# Editing an antibody Fv against ribosomal protein bS20

The target was small ribosomal subunit protein bS20 from Desulfurobacteriaceae.

Target sequence: MPNTKSAKKRLRQNIKRRERNRYYVRRMKTEAKKVLQAVEEKNLELAKEQLRTAMKWIERAAARGAIHKNEAARRQSRISKAVAQLEKELAGENQ

Starting Fv, numbered sequentially along each chain: VH: QVQLQQSGPEDVKPGASVKISCKASGYDFTKTYGFMNWVKQSPGKGLEWLAHINNSGYTAYNPSLKSRATLTVDKSSSTVYLELRSLTSEDSSVYYCARNSGETRALALEYWGQGTTVTVSS VL: DIVMTQTPSSLPVSLGDQASISCRSSQSLRSKFLRYHLEWYLQKPGQSPKLLIYKASNRFSGVPDRFSGSGSGTDFTLKISRVEAEDLGIYYCFQSLKSPYTFGAGTKLELK

In silico complex, binder last:
């Protein structure tokens, strides 16, 4: 039971931190989903543009401690591979 | 307004080749996302997707064409061409061009040309 | 190839009737992120086909709200709440998930 100034302050800061982390996690997932949507419509230019945005939000989430650096690396790798695979598909069928 | 204008009717003999065109106006095909598609409609029959080409030159073909077709783009005129070779009477049809765009966030065929009638007769 | 089966092949109606057209695919048309790759087209006599519905249920620009699409997976339906004369023609479903992309055989909407 928090009944000291120090304990009440820590509780308030933990609530604020949890809300901020949830915001960053939600935003990075939204931007990563947009990359994969562009890949499904075979829109390479949009996929590349959205990839840069998604990478930035994943890095921000990791920098804020909202996700572990290993999770950030896995998420970035997945979306980068999807875009690279699309680029290879679109280039390879014309060679 | 986006418009797709196709070349006129073709009357050819079996074994010949034909090259039909689809000119895009109201936008620049070479600078915007989208696939130009070709769709065949035989007399009294339904629709068959044949092939598509995007603004980067990526192509995909229906295996039913048996490698008898080639899509090309003339970037200076925003025109896509479908060449069909070794024609038979089975190729007598109306050929439509149709494109998707980013409007639907899908590969839906949003705009259609008026059709080009190809008649293969001896 | 994904086979698209449309029923009925012919649908006689009176003006003002509700009409319902079915399309079944041999494989699921669900994508992970873009929902269903299923479109509906109308070809009026003497005209090119025109897009009505995309992603199974979204009306394309300019399409009247009497047209609605529904369904999921492999079973899809196009409904017209009150048929008008301008709605007569041949309706095609189309899958845009996997090349070669394929149409149904068509449903002719015609007056009794």

All structures and outcomes below were computed from a structural model, and none was confirmed by measurement.

## 1. Heavy F35W/heavy A60L/light S31G

The mutant heavy F35W/heavy A60L/light S31G was a poorer predicted binder than the starting design, which remained the reference. Heavy F35, in CDR-H1, had rested against target K42, light S31, in CDR-L1, had hydrogen-bonded to target E40, and heavy A60 had only grazed target E93. The mutant could not be placed reliably. Glycine lacks serine's hydroxyl and tryptophan needs more room than phenylalanine, but no single edit could be blamed.

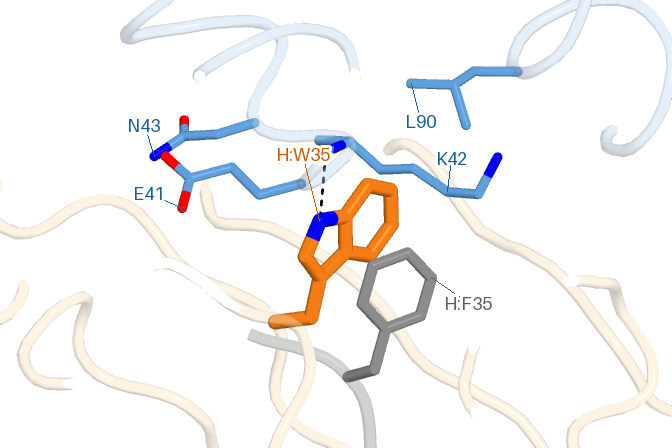
Heavy F35W near target E41, K42, N43 and L90, with the old side chain gray, the new one orange and target residues blue. In every panel, a dashed line is a polar contact in that particular model; a bond that most other predictions lack is treated as absent in the text.

## 2. Light F33Y/L34I

Light F33Y/L34I left predicted binding about level with the reference, which was kept. Both conservative CDR-L1 edits preserved their contacts, including backbone hydrogen bonds to target E40. Light Y33 still lay along target K33, L36, Q37 and E40, and light I34 against E40 and E41. The pose shifted, however: heavy Y33 lost its bond to target E41, heavy F35 moved from target K42 to L90, and heavy Y58 bonded to target E87. These gains and losses may have cancelled.

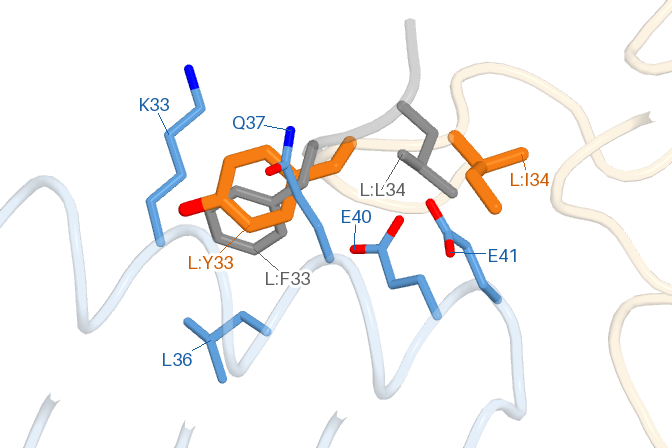
Light F33Y/L34I beside target K33, L36, Q37, E40 and E41.

## 3. Light L34H

Light L34H gave a comparable predicted binder and was not adopted. Histidine lost leucine's contacts with target E40 and E41, and the backbone bonds from light K32 and F33 to E40 disappeared too. Light H37 now touched E40 instead, suggesting that the loop had more than one way to hold this glutamate.

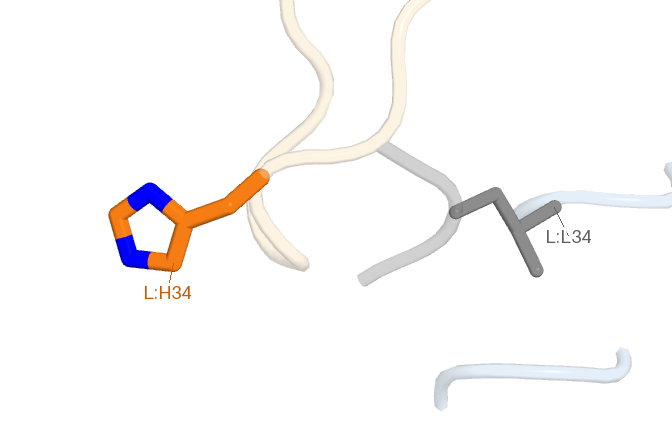
Light L34H, with the old binder overlaid on the new pose and no target residue near enough to draw.

## 4. Heavy Y33H/light F33R/light Y101R

Heavy Y33H/light F33R/light Y101R was a far poorer predicted binder and was discarded. Heavy Y33 had bonded to the target E41 backbone and touched N43, light F33 had covered the helix around target L36, and light Y101, in CDR-L3, had brushed target K42. No dependable pose emerged. Arginines near target K33 and K42 might have been repelled, although the edits were not separated.

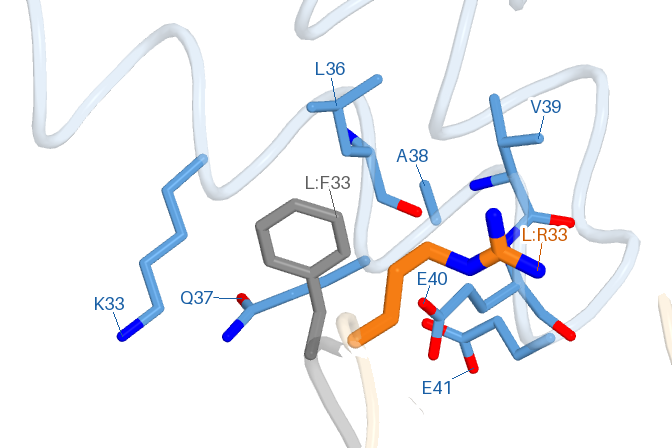
Light F33R, with the mutant overlaid on the earlier pose, near target K33, L36, Q37, A38, V39, E40 and E41.

## 5. Light Y101D

On its own, light Y101D made a poorer predicted binder, so the reference stood. Tyrosine had been at the edge of target K42, and aspartate formed no lasting contact despite its complementary charge. So small a change in contacts did not explain the decline. The ring may have supported neighboring loops.

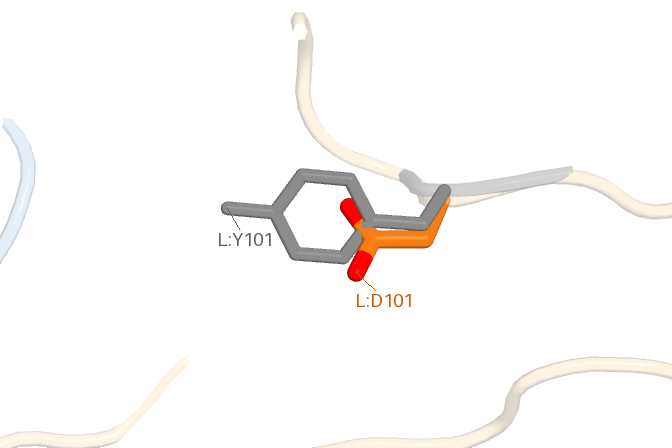
Light Y101D, with the old binder overlaid on the new pose and no target residue within drawing range.

## 6. Heavy F35V/heavy R105E/light Y101V

A far poorer predicted binder resulted from heavy F35V/heavy R105E/light Y101V, and it was dropped. Heavy R105, in CDR-H3, had formed a salt bridge with target E41, so glutamate there would have set like charges together. The valines also removed rings near target K42. Any of these changes could have contributed, and the model found no convincing pose.

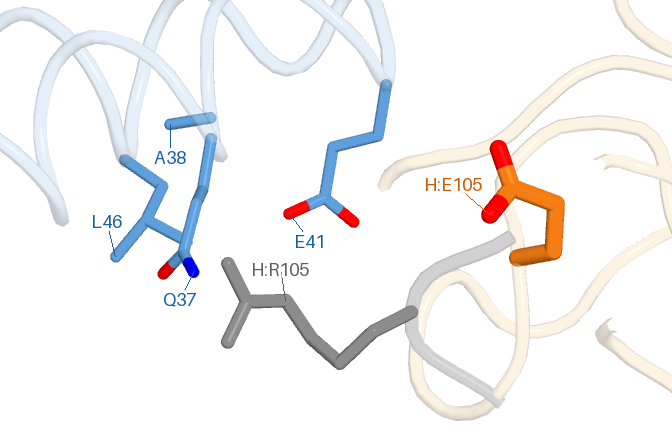
Heavy R105E, with the mutant overlaid on the earlier pose, near target Q37, A38, E41 and L46.

## 7. Heavy F35L/G57I

Heavy F35L/G57I was neither a better nor a poorer predicted binder, and the reference was retained. Heavy L35 left target K42 and only skimmed L90, while heavy I57, in CDR-H2, lost glycine's faint contact with target N94. In the shifted pose, the light L97 backbone bonded to target K42, light Y101 bonded to target E89, and heavy Y58 met target E87, perhaps compensating.

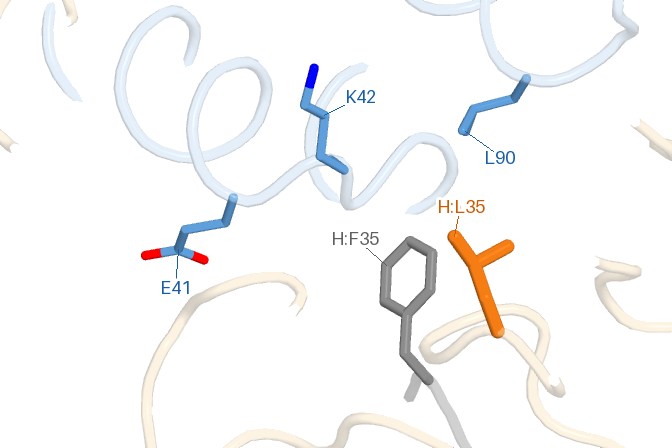
Heavy F35L with target E41, K42 and L90.

## 8. Heavy Y33P/heavy R105M/light Y101F

Heavy Y33P/heavy R105M/light Y101F proved a much poorer predicted binder and was set aside. Its position on the target was uncertain. Proline lacked the hydroxyl of heavy Y33, which had bonded to the target E41 backbone, and methionine could not form a salt bridge with E41. Light F101 kept a ring but lost its hydroxyl. Weakening both holds on E41 together was a plausible, unproven cause.

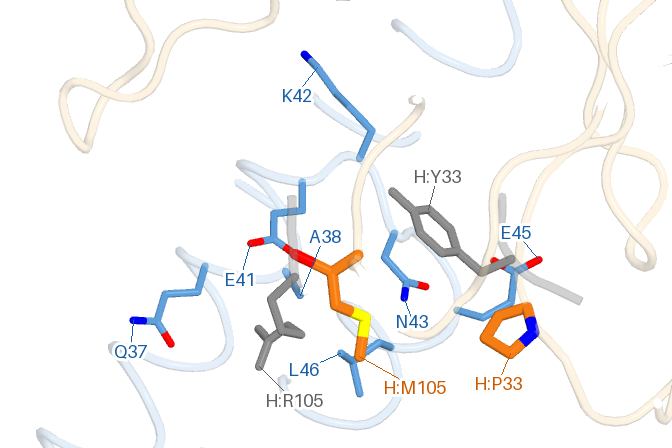
Heavy R105M/Y33P near target Q37, A38, E41, K42, N43, E45 and L46.

## 9. Heavy F35Q/light K32V

With heavy F35Q/light K32V, the Fv became a far poorer predicted binder, and neither edit was kept. Glutamine replaced the ring against target K42 with a flexible polar group. Light K32 had bonded to target E40 through its backbone, whose shape a branched valine might have disturbed. Without a trustworthy pose, the cause stayed unresolved.

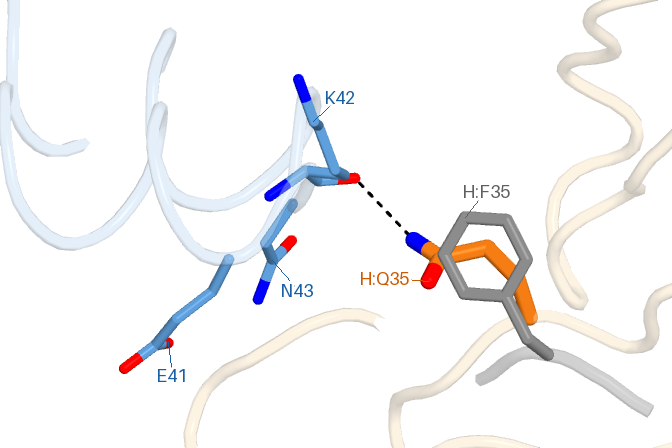
Heavy F35Q beside target E41, K42 and N43.

## 10. Heavy R105G/light F33L

Heavy R105G/light F33L roughly matched the reference as a predicted binder and did not replace it. Glycine gave up the salt bridge with target E41 but made a backbone bond to Q37. Light L33 still touched target L36, Q37 and E40, though not K33. Backbone bonds from light positions 32 to 34 to E40 vanished, while light H37 bonded to E40 and heavy Y33 to the target K42 backbone. The salt bridge thus appeared replaceable.

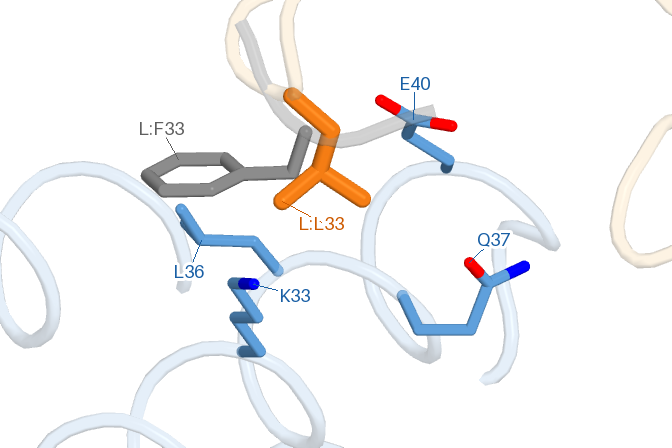
Light F33L, with the old binder overlaid on the new pose, near target K33, L36, Q37 and E40.

## 11. Heavy G57Q

Predicted binding was essentially unchanged by heavy G57Q, which was not carried forward. Glycine had been marginally in touch with target N94, and glutamine found no stable partner. As the pose moved, heavy F35 left target K42 and, with heavy H52, replaced heavy Y58 against target L90. This looked like an exchange of contacts without net benefit.

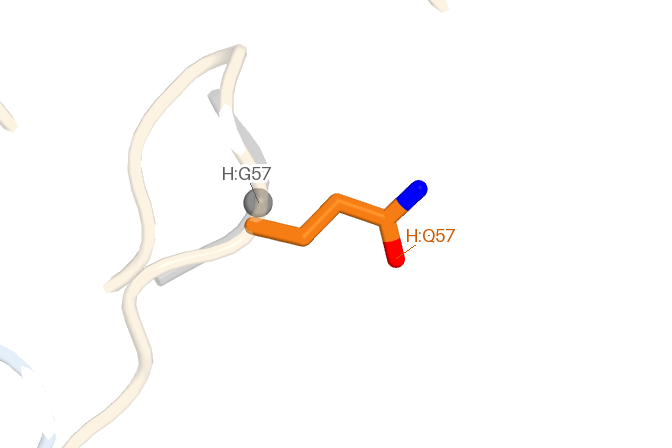
Heavy G57Q, with the old binder overlaid on the new pose and no target residue close enough to show.

## 12. Heavy Y33H/light R35N

Heavy Y33H/light R35N was a better predicted binder and became the reference. Heavy H33 kept tyrosine's bond to the target E41 backbone and its contact with N43, and also settled against E41. Light R35 had lacked a consistent partner, whereas asparagine, whose amide can donate to a carboxylate, bonded to target E40. Light H37 also bonded to E40 as the backbone bonds from light K32 and L34 were lost, and heavy R105 gained a backbone bond to target Q37.

Neither edit could be credited alone. Heavy Y33H had also been in mutant 4, so its companions there probably drove that decline.

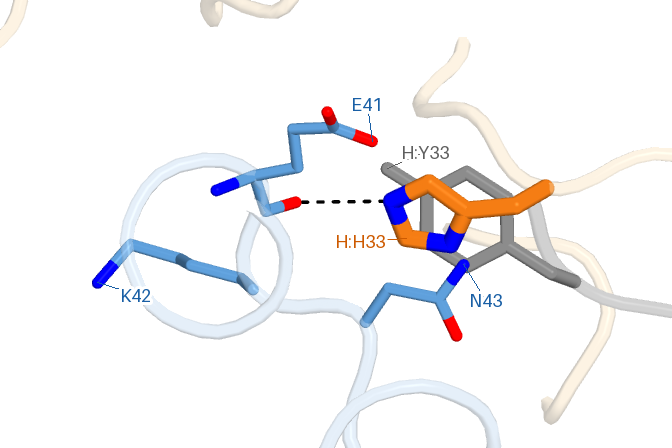
Heavy Y33H next to target E41, K42 and N43.

## 13. Light F33L

Added to this reference, light F33L gave a better predicted binder and was carried forward. Phenylalanine had by now come to lie against target L36, V39, E40 and A82. Leucine lay along K33, L36, Q37 and E40 instead, while heavy R105 lost its packing against target E41. The smaller nonpolar side chain may have fitted the helix better in this setting. The same edit had brought no gain in mutant 10, where it accompanied heavy R105G in the starting design.

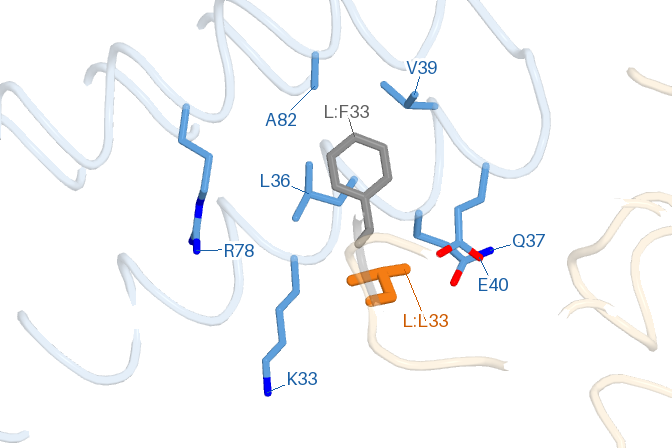
Light F33L among target K33, L36, Q37, V39, E40, R78 and A82.

## 14. Heavy F35Y/heavy A106S/light H37L

Heavy F35Y/heavy A106S/light H37L yielded a better predicted binder and took over as the reference. Heavy Y35 stayed against target K42 and added a hydrogen bond to its backbone, presumably through the new hydroxyl. Heavy S106, like alanine, only grazed target E41. Light L37 traded histidine's hydrogen bond to target E40 for nonpolar contact with it. The tyrosine bond was an attractive explanation, but no mutant isolated it.

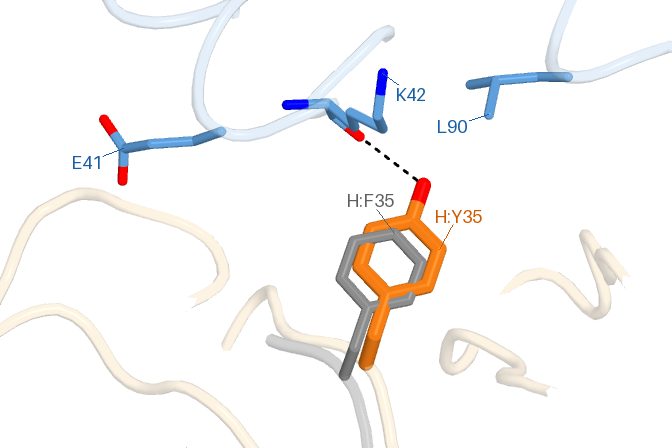
Heavy F35Y alongside target E41, K42 and L90.

## 15. Heavy R105K

Heavy R105K was an equivalent predicted binder, so arginine stayed. Lysine retained the packing and backbone bond with target Q37 but lost the salt bridge to E41. As with glycine in mutant 10, losing that bridge had little apparent cost when the Q37 bond was present.

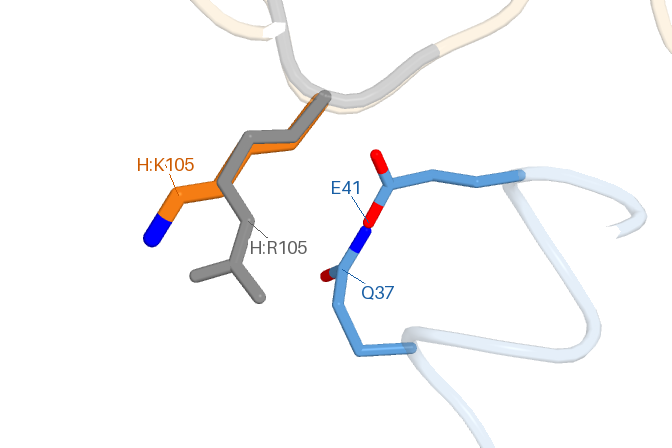
Heavy R105K with target Q37 and E41.

## What the predictions favored

The best design was mutant 14, carrying heavy Y33H/F35Y/A106S and light F33L/R35N/H37L. It was a far better predicted binder than the start, with a moderately confident interface.

Final sequence: VH: QVQLQQSGPEDVKPGASVKISCKASGYDFTKTHGYMNWVKQSPGKGLEWLAHINNSGYTAYNPSLKSRATLTVDKSSSTVYLELRSLTSEDSSVYYCARNSGETRSLALEYWGQGTTVTVSS VL: DIVMTQTPSSLPVSLGDQASISCRSSQSLRSKLLNYLLEWYLQKPGQSPKLLIYKASNRFSGVPDRFSGSGSGTDFTLKISRVEAEDLGIYYCFQSLKSPYTFGAGTKLELK

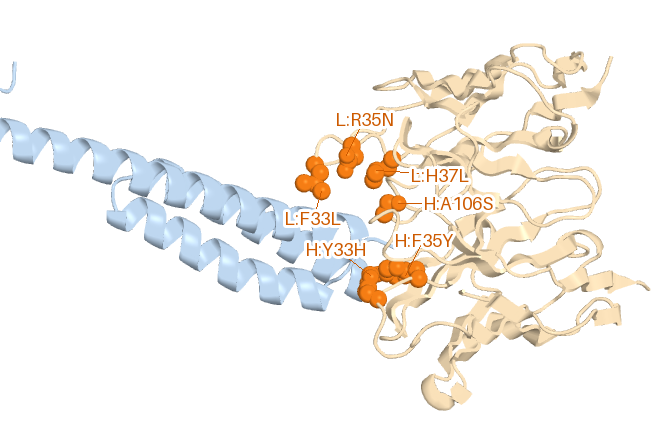
The final complex, with the target pale blue, the binder pale orange and side chains that differ from the start as orange spheres.

The predictions favored surrounding target E40 with hydrogen-bond donors, light S31 and N35, together with a salt bridge from light K55 and nonpolar contact from light L37. The neighboring helix surface at target L36 and Q37 suited a nonpolar side chain at light 33, with leucine preferred in the later pose.

At the target's K42–N43 loop, the favored design used rings with polar groups: heavy Y35 against K42 and its backbone, and heavy H33 against N43. Heavy L107 also covered K42. Heavy R105 engaged target Q37 and E41, although its salt bridge seemed dispensable. At the margins, heavy S56 bonded to target E45, heavy Y58 met target L90, and light K32 met target A82.

Enlarging heavy G57 or editing light L34 brought no predicted gain. The predictions argued against aspartate at light 101, and every mutant that replaced that tyrosine fared worse. More tentatively, since the evidence came from combined edits, they discouraged glutamate facing target E41, arginine at light 33, proline at heavy 33, glycine at light 31, and tryptophan, valine or glutamine at heavy 35.